Nanobody variants against pig dynein axonemal light chain 4

Target, dynein axonemal light chain 4 (Sus scrofa): MGETEGKKDEADYKRLQTFPLVRHSDMPEEMRVETMELCVTACEKFSNNNESAAKMIKETMDKKFGSSWHVVIGEGFGFEITHEVKNLLYLYFGGTLAVCVWKCS

Starting nanobody (VHH): EVQLVESGGGLVQPGRSLTLSCAASGFTVRYYIMGWYRQAPGKQRELVAAILLRTTLYADSVKGRFTISRDNAKNSIYLQMNSLRPEDTALYYCARFETDDAEVVRPYWGQGTQVTVSS

Computed backbone of the complex, before any changes:
């Protein structure tokens, strides 16, 4: 009864932690996925330069969804921000990397 | 209502290939981590493959032989199984993984499709 379900499943779920995982978002689903794809692309392109990745994300989001977008990328940070409703994505991937993207005029 | 319907299972000889299909309804597969689990008689359910966006993951036992893919227009995922072996015999489940606070939690399961690899 729940014999080994947790241990095998837990190991499998840990391998999935390398996937981009949403920590919090109020974006509509299509916008969320498009923004996730952009974030992954930027971080892969600029794997050693979070500032360049953030700039690419911000510039692309400003063009696509209107300004003003803001981006933070890093590990082990806290934040508190105000954002326009339905314009926040906070995702986590690679085990430790956090990306937060939001709109606030 | 969320539904996952697997198909494509059957009896095949070792060394042959099969393609499994999973048709999803009630949600859009593109937005979720989707995957394939399998359970052989008397064994625990194990993850075979998973996909989200461009990222894929495979169990070591199937790497190089199995390929997961997604067709957004058909709202479906697939598992191409090549070079099948008797140990691949199992009930194969399509899964949608639930996530909460950047953690993967229990998946939603389909009914499963049987794959039997035998002479």

The site centred on a largely nonpolar stretch of the target comprising Y13, L16, F19 and P20. Binder I33, A50, L52, T55 and L57 surrounded target F19, while CDR3 covered target Y13 and L16 and extended to V22 and R23. Nearby, binder R30 and R54 met an acidic target helix bearing E30, E37 and E44. Numbering runs sequentially along each chain, without an antibody scheme.

All structures and binding changes here were predicted by a computational model, not observed. Each mutant was compared with the parent sequence, meaning the best design at that point.

1. R106S shortened a CDR3 arginine that only grazed target Y13. The mutation was predicted to be binding-neutral and was not kept. Serine made marginal contact with target E5 and Y13, suggesting that the long side chain had contributed little.

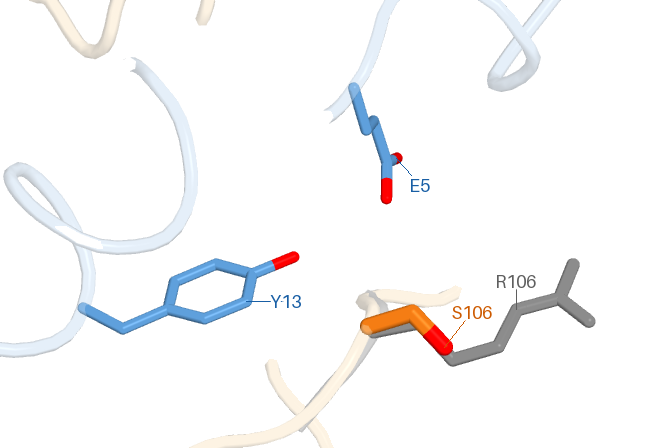
R106S near target E5 and Y13, with the old side chain in gray, the new one in orange and target residues in blue. The close-ups each come from a single predicted structure, whose polar contacts are dashed; some don't hold up in repeat predictions, and the text doesn't count them.

2. T55L replaced a CDR2 threonine that rested against target F19. When it was introduced, predicted binding improved, and this mutant became the parent sequence. Leucine retained target F19 and also reached P20 and V40. Its longer carbon chain probably suited this nonpolar surface better than the short, partly polar threonine.

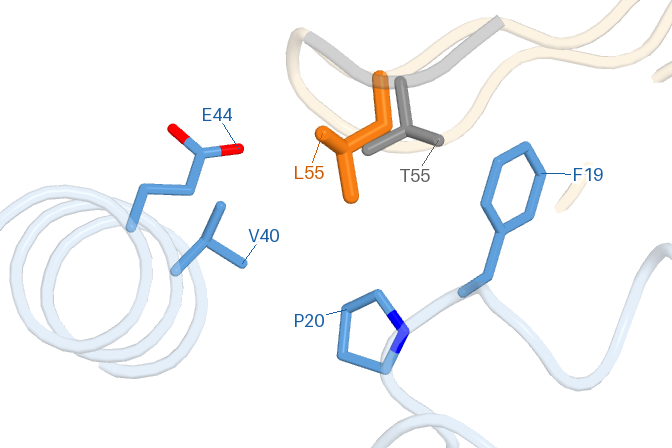
T55L with target F19, P20, V40 and E44.

3. L57T changed a CDR2 leucine lying against target R15 and F19. Applied to the parent sequence, it was binding-neutral in the model, and leucine stayed. Threonine held target F19 but lost R15, which binder L47 picked up. The reach from position 57 to that arginine appeared dispensable.

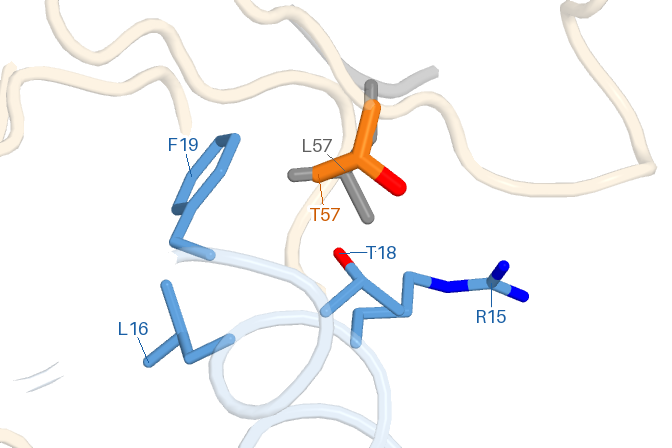
L57T with target R15, L16, T18 and F19.

4. L52Y put an aromatic ring in place of a CDR2 leucine that touched target F19 and P20. The model suggested that the binder might well bind slightly more avidly, and the mutation was carried forward. Tyrosine kept both contacts and added target M36, while binder Y31 settled against target E30. The wider coverage may have helped, although so small a gain could not be tied firmly to one contact.

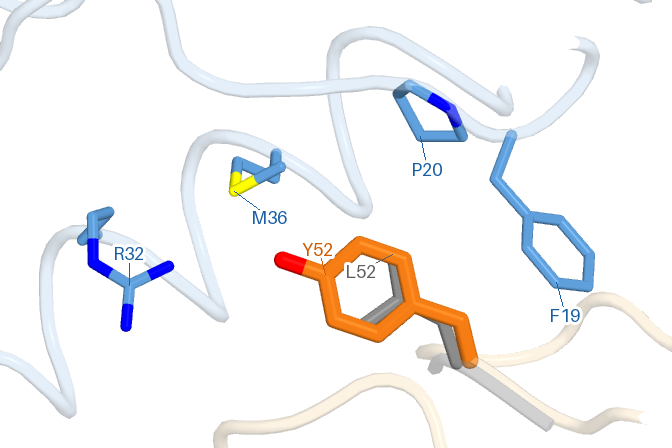
L52Y with target F19, P20, R32 and M36.

5. A102Q/R106V altered two CDR3 positions. Binder A102 had nestled against target L21, R23 and Y92 and formed a backbone-to-backbone hydrogen bond with V22, whereas binder R106 scarcely reached target Y13. The pair was a predicted loss for binding and was dropped. Glutamine hydrogen-bonded to target R23 and, through its backbone, to Q17, but lost L21 and the V22 bond. Valine contacted target T4 and E5, and binder L47 lost target D12. Crowding at position 102 was a plausible cause, but neither mutation was tested alone.

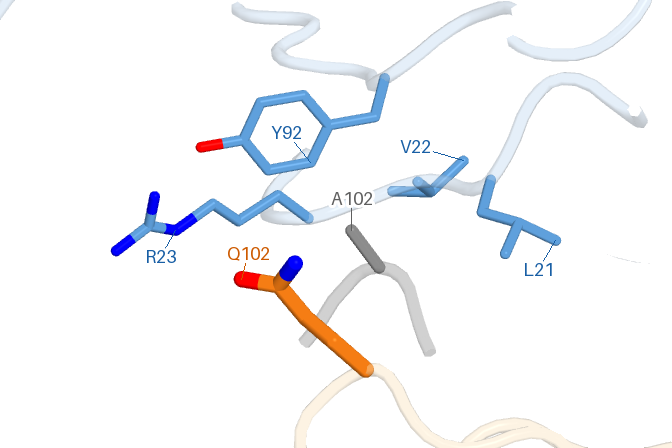
A102Q with target L21, V22, R23 and Y92.

6. V105I enlarged a CDR3 valine at the fringe of target Y13. When it was introduced, computed binding stayed about the same, so the parent sequence was retained. Isoleucine was just as peripheral, and its extra carbon apparently found nothing useful to cover.

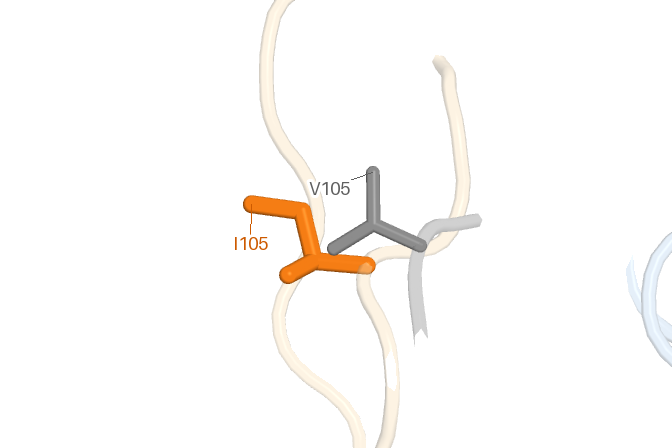
V105I, with no target residue close enough to be drawn.

7. Y52D exchanged the tyrosine spanning target F19, P20 and M36 for a short acidic residue. Applied to the parent sequence, it was modelled as binding-neutral and was not adopted. Aspartate touched only target F19, while new hydrogen bonds linked binder Y31 to target R32 and binder Y37 to target D12. These may have compensated, but the contacts did not clearly explain why losing the ring cost so little.

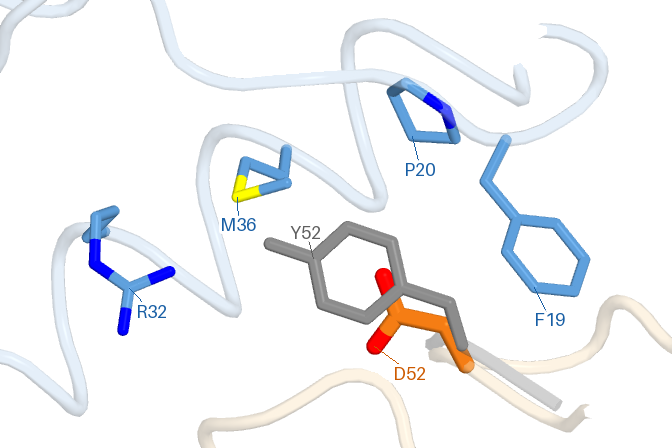
Y52D with target F19, P20, R32 and M36.

8. R106S was made again, now in the L52Y/T55L background, where the arginine still only brushed target Y13. The prediction was that the binder might well bind just as before, and the mutation was set aside. Serine also made little contact with target Y13, again pointing to a minor role for this side chain.

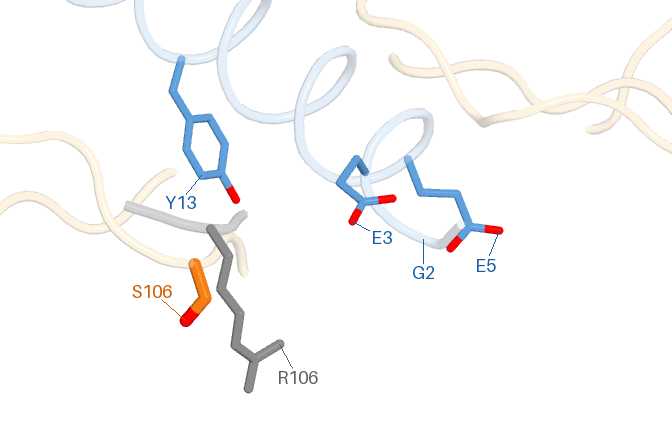
R106S with target G2, E3, E5 and Y13.

9. Y52H/R54T changed the tyrosine on target F19, P20 and M36 together with a CDR2 arginine that hydrogen-bonded to target T41 and the E37 backbone. The pair was binding-neutral by prediction and was not kept. Histidine lay against target F19 and P20 and hydrogen-bonded to the P20 backbone, while threonine leaned on target E37. These contacts, with new bonds from the CDR3 backbone to target Q17, may have offset those removed.

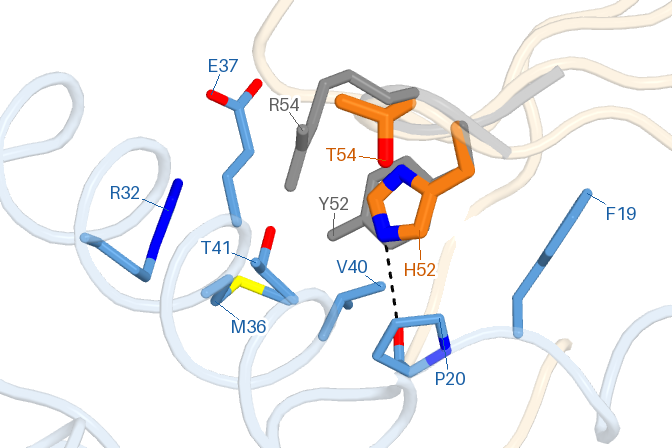
Y52H/R54T with target residues including F19, P20, M36, E37 and T41.

10. I33L moved the branch point of a CDR1 side chain that touched target F19. Once it was introduced, modelled binding remained about level, and isoleucine stayed. Leucine contacted both target L16 and F19, while binder V104 lost target L21. Either aliphatic shape seemed adequate here.

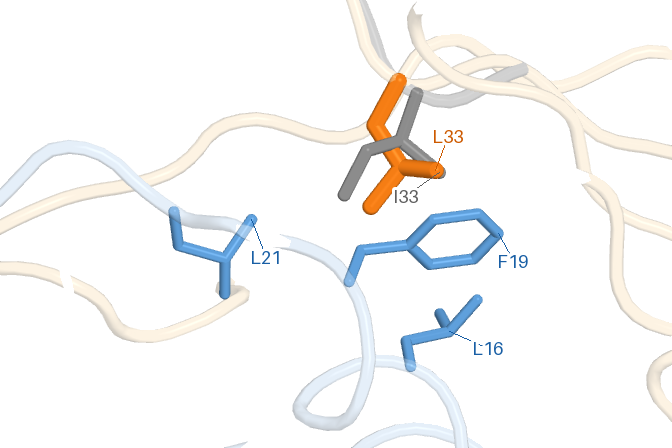
I33L with target L16, F19 and L21.

11. A102G/R106G removed the methyl group facing target L21, R23 and Y92, along with the arginine side chain near target Y13. Applied to the parent sequence, the pair was computed to be binding-neutral and went no further. Binder G102 lost the packing but preserved the backbone bond to target V22 and added one to Q17. The backbone of binder G106 bonded to target T4 and Y13. Taken with mutant 5, this suggested that a small residue at position 102 let the two backbones pair.

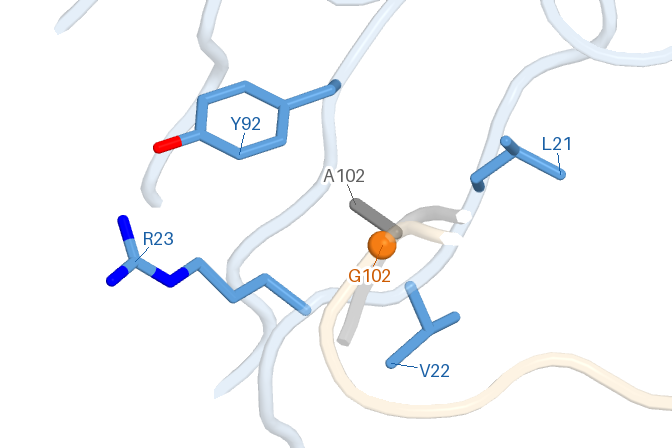
A102G with target L21, V22, R23 and Y92.

12. Y52F/L55K removed the hydroxyl from the ring on target F19, P20 and M36, and replaced the leucine on target F19, P20 and V40. The model indicated that the binder might well bind as before, so the parent sequence stood. Phenylalanine kept the tyrosine's partners. Lysine held target F19, gave up P20 and V40, and formed a salt bridge with target E44. That charge pairing may have made up for the reduced packing.

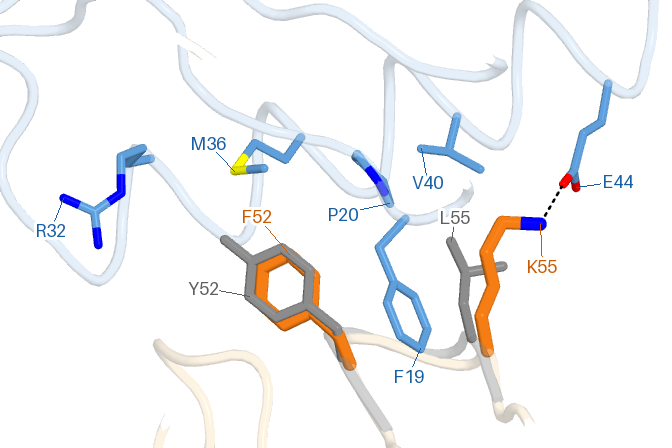
Y52F/L55K with target residues including F19, P20, M36, V40 and E44.

13. R30K/Y52M replaced a CDR1 arginine that formed a salt bridge with target E30 and lay against V33, as well as the tyrosine on target F19, P20 and M36. The pair was a computed loss for binding and was discarded. Lysine kept the salt bridge but lost target V33, and methionine did not contact target M36. Binder L53 also lost both of those target residues. Thinner coverage of the helix was a likely reason, though it could not be assigned to either mutation.

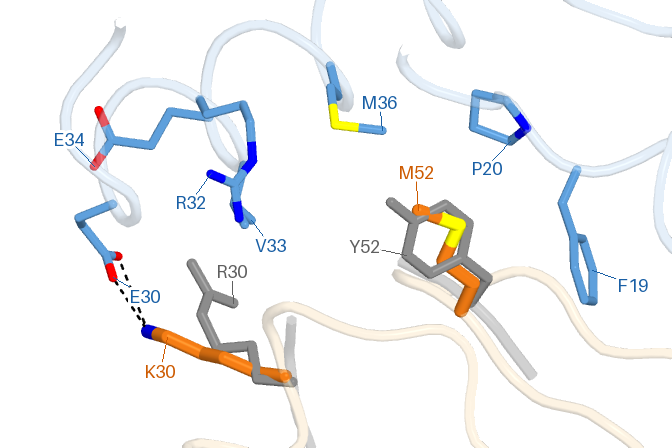
R30K/Y52M with target residues including F19, P20, E30, V33 and M36.

14. R106S/P107A changed neighbouring CDR3 residues, the arginine skimming target Y13 and the proline pressed against it. When both mutations were introduced, predicted binding improved slightly, and the mutant became the parent sequence. The backbone of binder A107 hydrogen-bonded to target Y13, while serine remained peripheral. R106S alone had been neutral on the same parent in mutant 8, which pointed to P107A, at least alongside serine. Replacing proline frees a backbone NH and loosens the loop, and either effect could have helped.

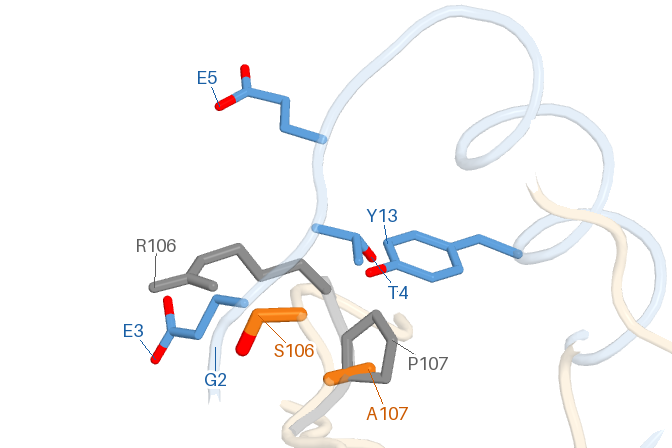
R106S/P107A with target G2, E3, T4, E5 and Y13.

15. E103V removed a CDR3 charge that made only glancing contact with target Q17 and L21. Applied to the parent sequence, it was predicted to be binding-neutral and was not retained. Valine touched the same residues just as lightly, probably burying too little surface to matter.

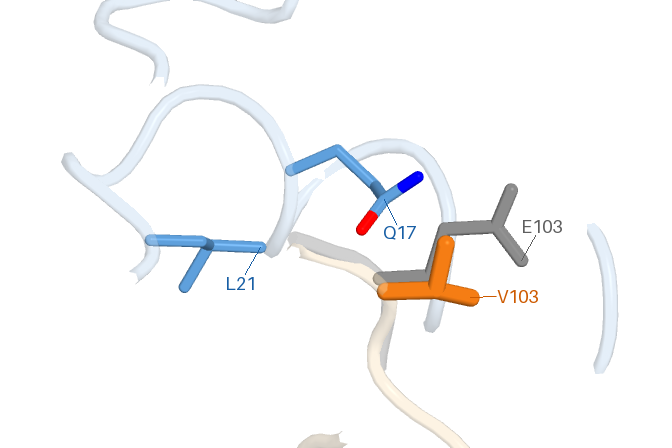
E103V with target Q17 and L21.

16. L55F enlarged the leucine seated on target F19, P20 and V40. The model suggested that the binder might well bind less avidly, and leucine was kept. Phenylalanine had the same partners, but binder L47 lost target D12 and binder A102 lost target L21. The local contacts did not explain the decline, although the rigid ring may have shifted how the binder sat.

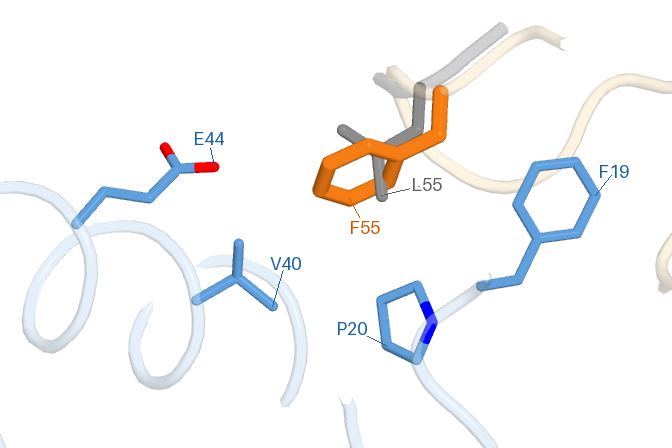
L55F with target F19, P20, V40 and E44.

The best design was mutant 14, carrying L52Y/T55L/R106S/P107A. It was predicted to bind far better than the start, and its interface was modelled with confidence.

Final nanobody: EVQLVESGGGLVQPGRSLTLSCAASGFTVRYYIMGWYRQAPGKQRELVAAIYLRLTLYADSVKGRFTISRDNAKNSIYLQMNSLRPEDTALYYCARFETDDAEVVSAYWGQGTQVTVSS

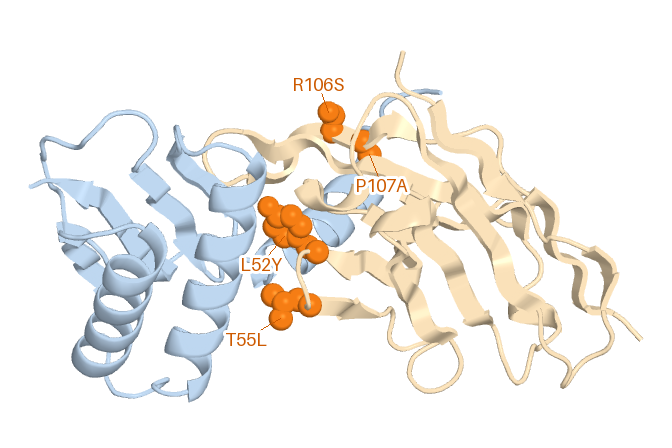
The final complex, with the target in pale blue, the binder in pale orange and side chains that differ from the start as orange spheres.

Overall, the predictions favored a largely nonpolar enclosure for target F19, built from binder positions 33, 50, 52, 55 and 57. The clearest preference was at position 55, where leucine reached target P20 and V40 and outperformed both threonine and phenylalanine. Lysine, paired with target E44, was tolerated there alongside Y52F. Position 52 was more permissive, with tyrosine slightly ahead of leucine but matched by aspartate. On the acidic helix, the favored design kept binder R30, Y31 and L53 around target V33, with the arginine's charge meeting target E30.

In CDR3, the predictions favored a small residue at position 102 with its backbone paired to target V22, and slightly preferred alanine to proline at 107 when serine preceded it. Binder F97 and V104 covered target Y13 and L16, and binder D101 paired with target R23, but these were never varied. Single mutations at the peripheral positions 103, 105 and 106 offered no predicted benefit. The changes to avoid, according to the model, were phenylalanine at position 55 and the combinations A102Q/R106V and R30K/Y52M.